# Minibinder variants against a Burkholderiales acyl carrier protein

Target acyl carrier protein: MNVSRQEIVERLRNIVATRLDVDISPDRIGLTDGFLSVVGIDSVGFIELRYQCEEEFGIRIDENDFVPDNFLNCDVLSGFLLTKLSAL

Starting minibinder: SDPAWQAEAEAEQRQRRIFAAIVRERLARTTDPERRAEIVRRALRLYRRVAADSPERFLRFHEALGLDQ

Predicted structure:
Amino acid sequence: MNVSRQEIVERLRNIVATRLDVDISPDRIGLTDGFLSVVGIDSVGFIELRYQCEEEFGIRIDENDFVPDNFLNCDVLSGFLLTKLSAL
Amino acid sequence: SDPAWQAEAEAEQRQRRIFAAIVRERLARTTDPERRAEIVRRALRLYRRVAADSPERFLRFHEALGLDQ
């Protein structure tokens, strides 16, 4: 799979802005803006984000990977997703 | 009652309460009736998927965020 990290970030911004019931446009989600503290994703939103990432990228995010440290912001999450995609 | 069955039922009840509380908070942030209806429809679809997983997965992440307080 040849998806750039920049494209992963753009897809994440769209997922977050349109599918998680937050009030922010994708252009306003900074790379290091905290998903919880700045964007306002709640715990239900993190579950949805996990499922949307699995569906969007064709990967699995198991219980060991589904931890807040992997879902801090676009920078951290895109790096994690790139690692998963590179292992396909 | 069987402790294992009771614990599973209590986790399911806690999952429902937290999920419902979050949805109510999202609804409180918008006054547009069509937007509110979409929030409910999306929440129901997501809840069916979460219920097909285990309540422990939702609860573990929720607690790790420190939102129980």
């Amino acid at each position: 799979m040849n998806v750039s990290r920049q494209e992963i970030v753009e897809r994440l911004r769209n997922i977050v802005a349109t599918r998680l019931d937050v009030d922010i446009s994708p252009d306003r989600i900074g790379l290091t803006d905290g998903f919880l503290s700045v964007v306002g994703i709640d715990s239900v939103g993190f579950i949805e984000l996990r499922y949307q990432c699995e569906e969007e990228f064709g990967i699995r995010i198991d219980e060991n990977d589904f931890v807040p440290d992997n879902f801090l912001n676009c920078d951290v999450l895109s790096g994690f997703l790139l690692t998963k995609l590179s292992a396909l | 009652s069987d402790p294992a069955w009771q614990a599973e039922a209590e986790a399911e009840q806690r999952q429902r309460r937290i999920f419902a509380a979050i949805v109510r908070e999202r609804l409180a942030r918008t006054t547009d009736p069509e937007r509110r209806a979409e929030i409910v429809r999306r929440a129901l679809r997501l809840y069916r998927r979460v219920a097909a997983d285990s309540p422990e997965r939702f609860l573990r992440f929720h607690e790790a965020l420190g939102l129980d307080q």

The target site has a nonpolar core of Val44, Phe46 and Ile47, adjoining a loop that carries Phe66, Val67, Pro68 and Phe71. Around it lie the target's acidic Asp21, Asp23, Asp42 and Glu63, along with Ser43, Arg50 and Tyr51. The binder meets this surface with three helices.

All structures and binding outcomes here are computed predictions, not measurements. Each mutant is made from and compared with the working design, initially the starting sequence.

## F58I + A64Q

This pair of substitutions is predicted to impair binding. In the working design's third helix, Phe58 rests against target Val44 and Ile47, and Ala64 against target Pro68. The mutant cannot be placed reliably, so the lost ring and the added polar side chain both remain possible causes.

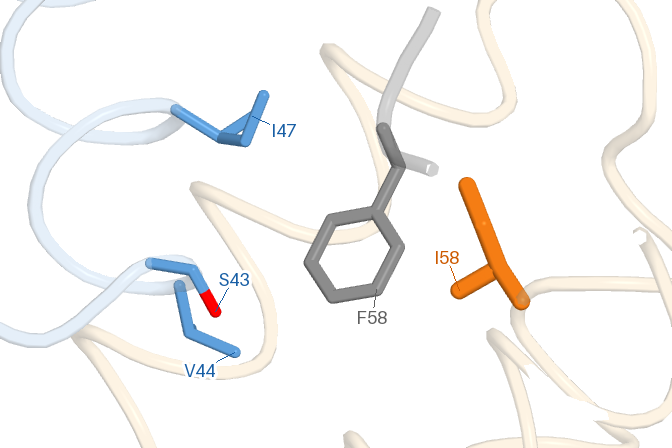
F58I overlaid on the working design's pose, with the old side chain gray, the new one orange, and target Ser43, Val44 and Ile47 blue. These views use one predicted model apiece and draw its polar contacts as dashes; only those that persist from model to model count as bonds in the text.

## R49Q + F61L

Predicted affinity decreases sharply with R49Q + F61L. Before the change, Arg49 in the binder's second helix lies against target Tyr51, while Phe61 in the third nestles among target Phe46, Phe66, Val67 and Pro68. Leucine may fill that space poorly, but the mutant has no dependable pose, and neither substitution is isolated.

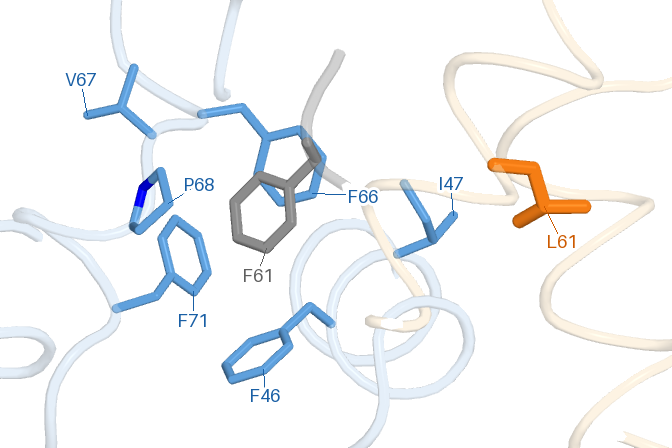
F61L superimposed on the working design's pose, near target Phe46, Phe66, Val67 and Pro68.

## F61A

On its own, F61A is predicted to destabilize the complex. Alanine touches target Ile47 and Phe66 but gives up Phe46, Val67 and Pro68. The salt bridge from binder Arg60 to target Glu63 also disappears. A methyl group is probably too small to cover this aromatic patch.

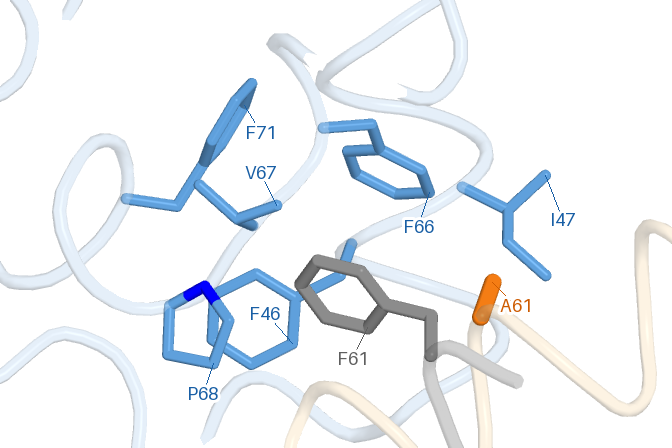
F61A beside target Phe46, Ile47, Phe66, Val67 and Pro68.

## V23I + R57L

Predicted binding is greatly improved by V23I + R57L, and this mutant becomes the working design. Arg57, in the binder's third helix, holds a positive charge near target Arg50. Leucine removes that charge, stays against target Glu63 and reaches Phe66, while binder Asp53 gains a salt bridge to target Arg50.

Relief of repulsion and added nonpolar contact are plausible explanations. However, Ile23 in the binder's first helix now grazes target Val44, and its contribution cannot be separated.

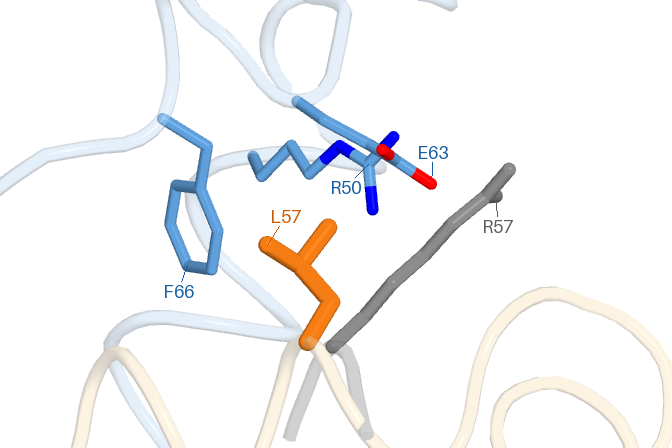
R57L with target Arg50, Glu63 and Phe66.

## I22L + R49I

Together, I22L and R49I are predicted to impair binding severely. The working design sets first-helix Ile22 against target Asp42, Ser43 and Val44, and its Arg49 against target Tyr51. Altered side-chain shape could disturb either fit, but the mutant's placement is too uncertain to tell.

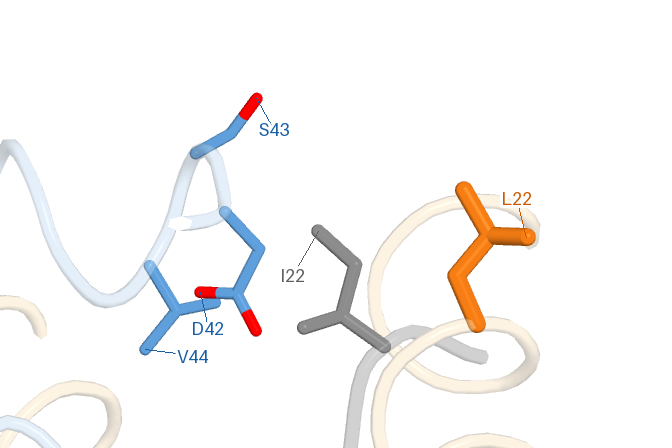
I22L laid over the working design's pose, beside target Asp42, Ser43 and Val44.

## R49E + L65H

This mutant is predicted to destabilize the complex considerably. Binder Glu49 hydrogen-bonds to target Tyr51, while third-helix His65 keeps target Pro68 but loses leucine's contacts with Ser43 and Phe46. The binder shifts, and its Asp53 parts from target Arg50 and Tyr51. The new hydrogen bond apparently cannot offset these losses.

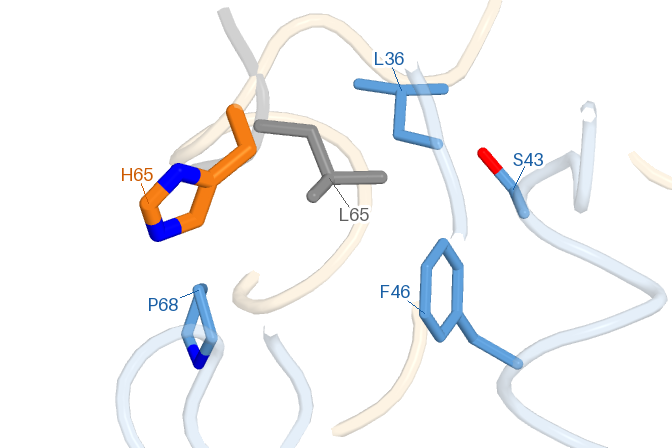
L65H near target Leu36, Ser43, Phe46 and Pro68.

## R35H

With R35H, predicted affinity decreases steeply. Arg35, in the binder's second helix, only brushes target Asp23, and the mutant yields no trustworthy arrangement. Positive charge near this acidic loop may matter, but the contacts do not explain so large an effect.

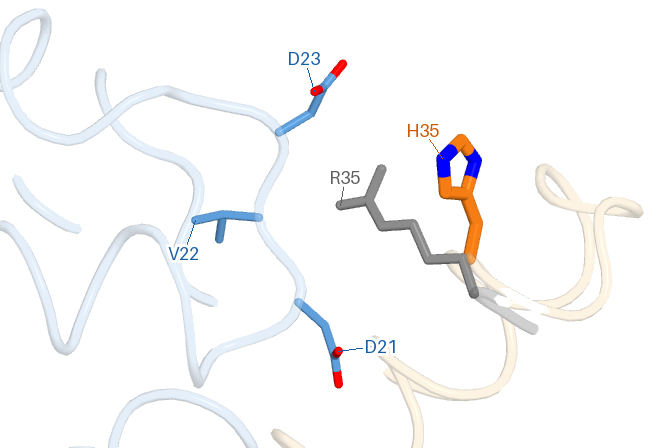
R35H mapped onto the working design's pose, near target Asp21, Val22 and Asp23.

## F58L + R60E

Predicted binding is much reduced for F58L + R60E. In the working design, Phe58 covers target Ser43, Val44 and Ile47, and third-helix Arg60 makes glancing contact with target Glu63. Leucine offers less surface and glutamate could repel that acid, though both ideas are tentative without a reliable mutant pose.

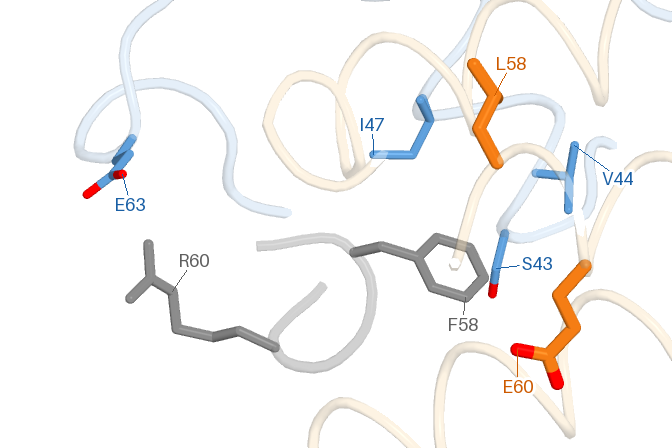
F58L + R60E overlaid on the working design's pose, with target Ser43, Val44, Ile47 and Glu63.

## D53Y + L57Y

These tyrosine substitutions are predicted to impair binding strongly. Asp53, in the loop before the binder's third helix, pairs with target Arg50 and hydrogen-bonds to Tyr51. Tyrosine there still touches and hydrogen-bonds to target Arg50, but offers no opposite charge. Binder Tyr57 also loses leucine's contact with target Phe66, so either change could be costly.

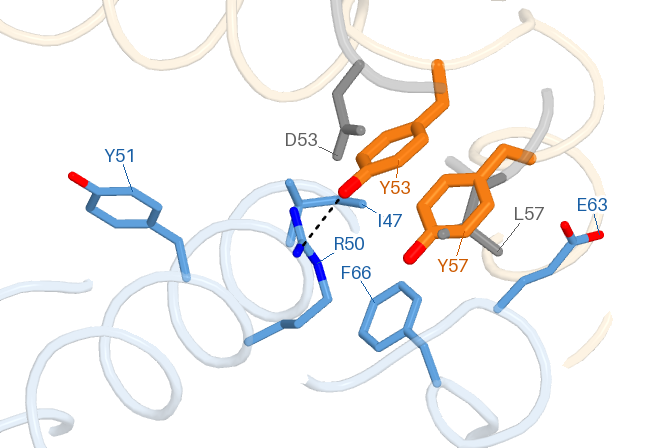
D53Y + L57Y among target Arg50, Tyr51, Glu63 and Phe66.

## E38R

Predicted affinity increases with E38R, which joins V23I and R57L in the working design. Glu38, in the binder's second helix, has no persistent target partner, whereas arginine forms a salt bridge with target Asp21. Binder Arg60 also regains its bridge to target Glu63. A long, positive side chain probably suits the acidic loop around target Asp21 better than another acid does.

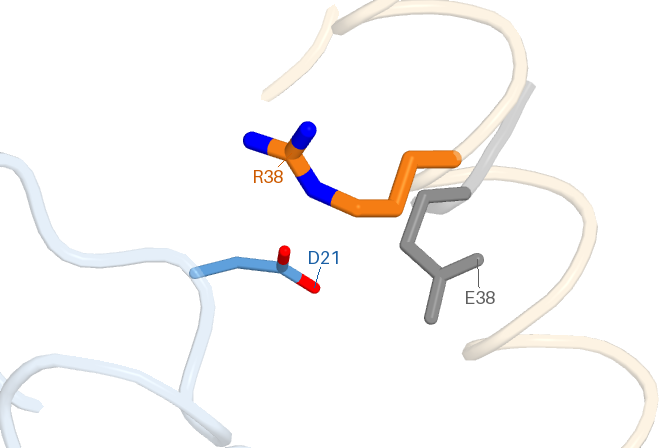
E38R and target Asp21.

## I39G

The I39G substitution is predicted to destabilize the complex. Second-helix Ile39 leans on target Asp21, and glycine loses that contact. Binder Arg38 also loses its salt bridge, and binder Arg42 its hydrogen bond to the backbone of target Thr18. Glycine's flexibility may loosen the helix that presents these arginines.

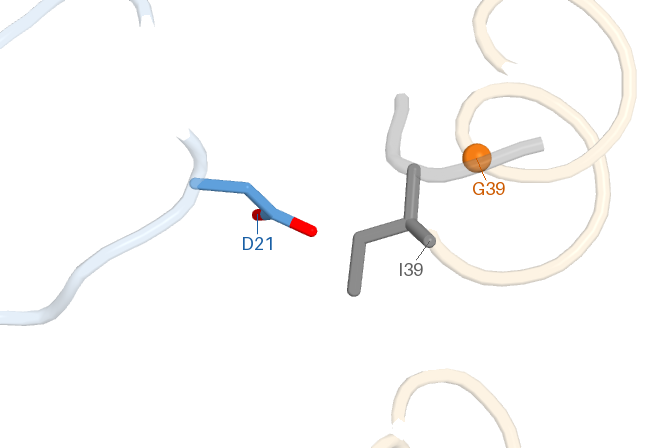
I39G next to target Asp21.

## L57F + F61I

Predicted binding is greatly reduced with L57F + F61I. Binder Phe57 keeps target Glu63 and Phe66 but trades Ile47 for Arg50. Binder Ile61 retains only target Phe66, where the ring also reaches Phe46, Val67, Pro68 and Phe71. An aromatic group at position 57 does not appear to replace one at 61.

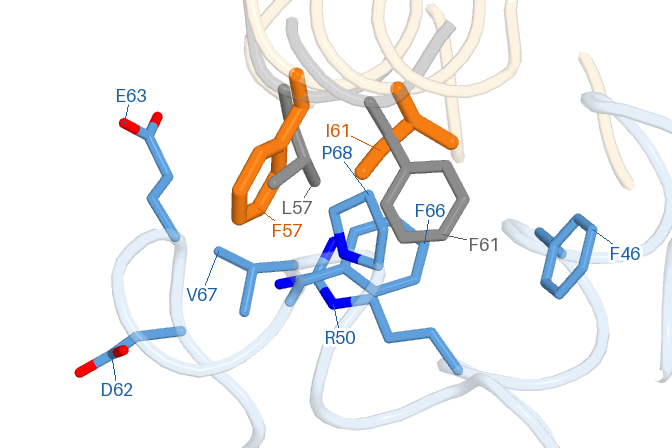
L57F + F61I with target Phe46, Arg50, Glu63, Phe66 and Pro68.

## R42F + F61Q

A large decrease in predicted affinity follows R42F + F61Q. In the binder's second helix, Phe42 contacts target Val44 and Glu48, abandoning arginine's bonds to Asp21 and the Thr18 backbone. Binder Gln61 touches only target Phe66. Each substitution seems mismatched, with a nonpolar ring replacing a charged partner and a polar amide facing a hydrophobic patch.

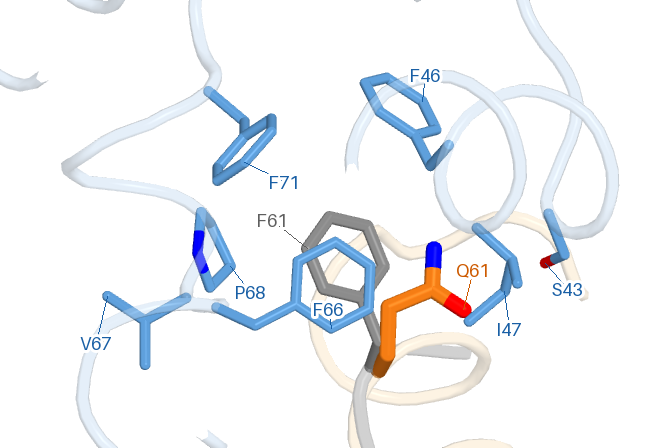
F61Q near target Phe46, Phe66, Val67, Pro68 and Phe71.

## L67H

L67H leaves predicted binding essentially unchanged and is not carried forward. Leu67, in the binder's terminal loop, only skims target Ser43, and histidine makes no lasting contact. There seems to be little interaction here to lose.

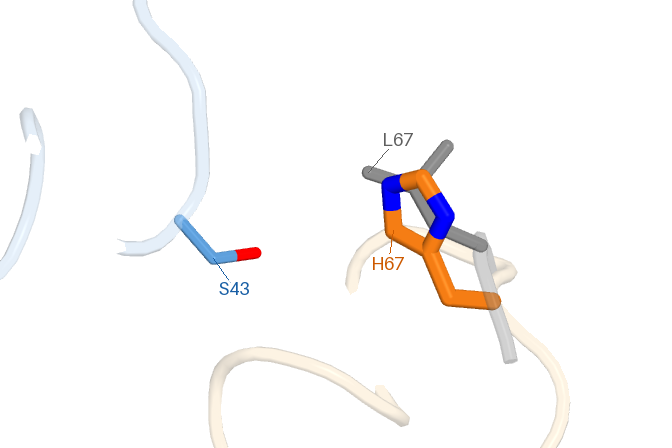
L67H beside target Ser43.

## R38Y + I39R

This combination is predicted to impair binding. Binder Tyr38 loses the salt bridge to target Asp21, while binder Arg39 bridges to both Asp21 and Asp23. Binder Arg42 moves its hydrogen bond from the backbone of target Thr18 to that of Arg19. The new bridges look favorable, so the contacts alone do not explain the decline.

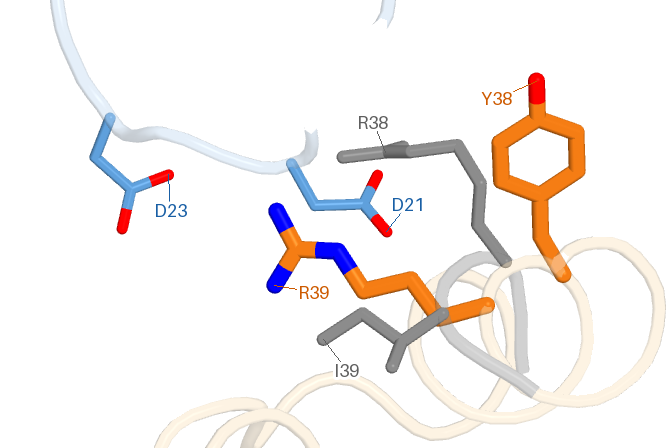
R38Y + I39R with target Asp21 and Asp23.

## H62T + A64Y

H62T + A64Y is predicted to destabilize the complex substantially. Third-helix His62 hydrogen-bonds to target Ser43, which the shorter threonine scarcely reaches. Binder Tyr64 meets target Pro68 as alanine does, but binder Leu65 loses its own contact there, and the salt bridges from binder Arg38 and Arg60 disappear. The missing hydrogen bond, crowding by tyrosine, or both may be responsible.

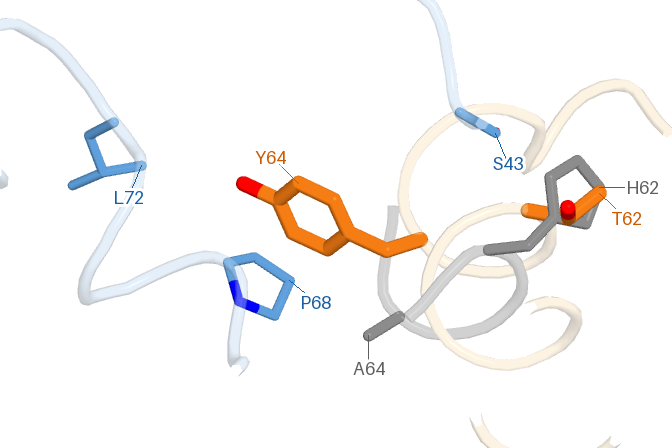
H62T + A64Y near target Ser43, Pro68 and Leu72.

## R49Y

Predicted affinity decreases with R49Y. Tyrosine keeps arginine's contact with target Tyr51, adds Ile47 and Arg50, and hydrogen-bonds to Arg50 and Glu54. However, binder Leu46 and Asp53 both lose target Tyr51, and binder Phe58 loses target Val44. The ring seems to make its contacts at the expense of the surrounding fit.

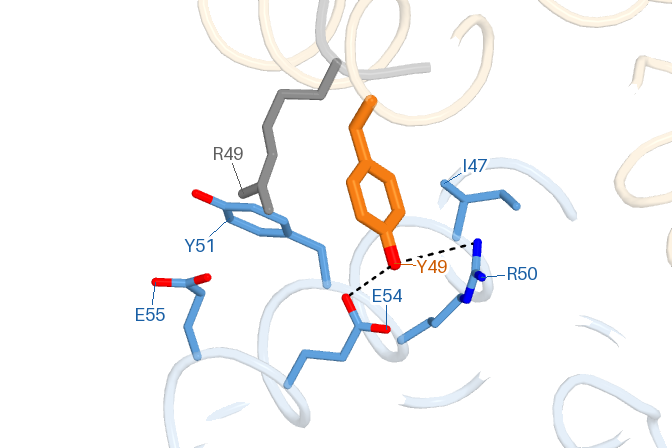
R49Y among target Ile47, Arg50, Tyr51 and Glu54.

## D53Y

Alone, D53Y is predicted to impair binding severely. Tyrosine lies against target Ile47 and Arg50 and hydrogen-bonds to the latter, but aspartate's salt bridge and its bond to target Tyr51 are gone. Binder Phe58 also loses target Val44. As in the earlier double mutant, a neutral ring appears to be a poor replacement for the carboxylate.

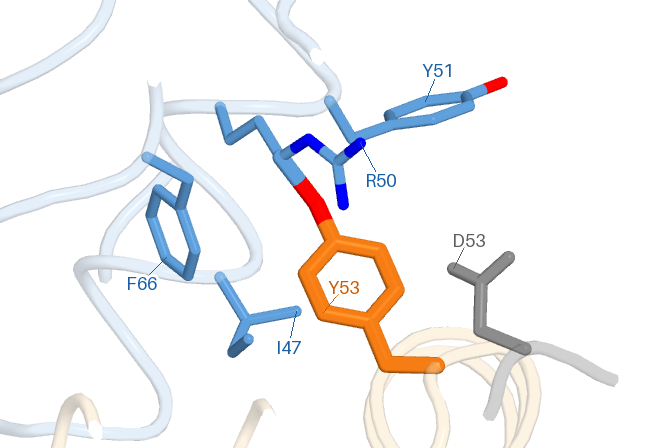
D53Y with target Ile47, Arg50, Tyr51 and Phe66.

## F61A + H62V

Predicted binding is sharply reduced by F61A + H62V. The binder loses both the ring that sits between target Phe46 and the Phe66 loop and the histidine that bonds to target Ser43. No credible pose emerges for the mutant. F61A alone is unfavorable in an earlier background, so the share due to H62V is unclear.

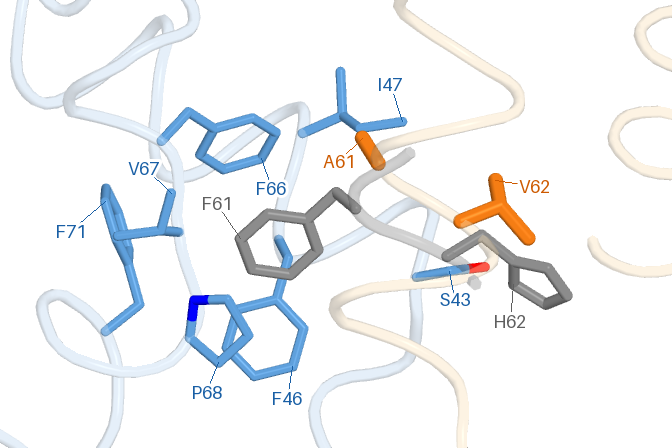
F61A + H62V superimposed on the working design's pose, near target Ser43, Phe46, Phe66 and Pro68.

## V23I + E38R + R57L

The best design in the series carries V23I + E38R + R57L. Its modelled interface is confident, and predicted binding is greatly improved over the start.

Final sequence: SDPAWQAEAEAEQRQRRIFAAIIRERLARTTDPERRARIVRRALRLYRRVAADSPELFLRFHEALGLDQ

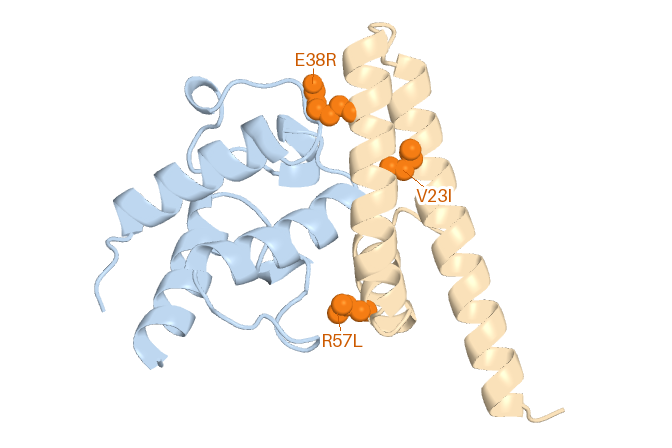
The whole final complex, with the target pale blue, the binder pale orange, and the side chains of V23I, E38R and R57L as orange spheres.

## What the predictions favor

The predictions favor a nonpolar face on the binder's third helix. Binder Phe61 spans target Phe46 and the Phe66 loop, and every mutant replacing it fares worse, although only alanine is tested alone. Binder Phe58 covers target Val44 and Ile47, binder Leu65 meets target Phe46 and Pro68, and binder His62 supplies a hydrogen bond to target Ser43. Support for these three, and for first-helix Ile22 against target Val44, comes from paired substitutions.

Around this core, the predictions favor complementary charge. Target Arg50 is best served by aspartate at binder position 53, with leucine in place of arginine at 57. The loop around target Asp21 suits binder arginines at 26, 38 and 42, with Ile39 alongside. Binder Arg35 is worth keeping despite its marginal contact, as is Arg49 against target Tyr51.

The changes to avoid are shrinking the binder's central phenylalanines, placing glycine at 39, and putting tyrosine at 49 or 53. Added contacts can accompany lower predicted affinity, so each substitution is best judged together with what its neighbors lose.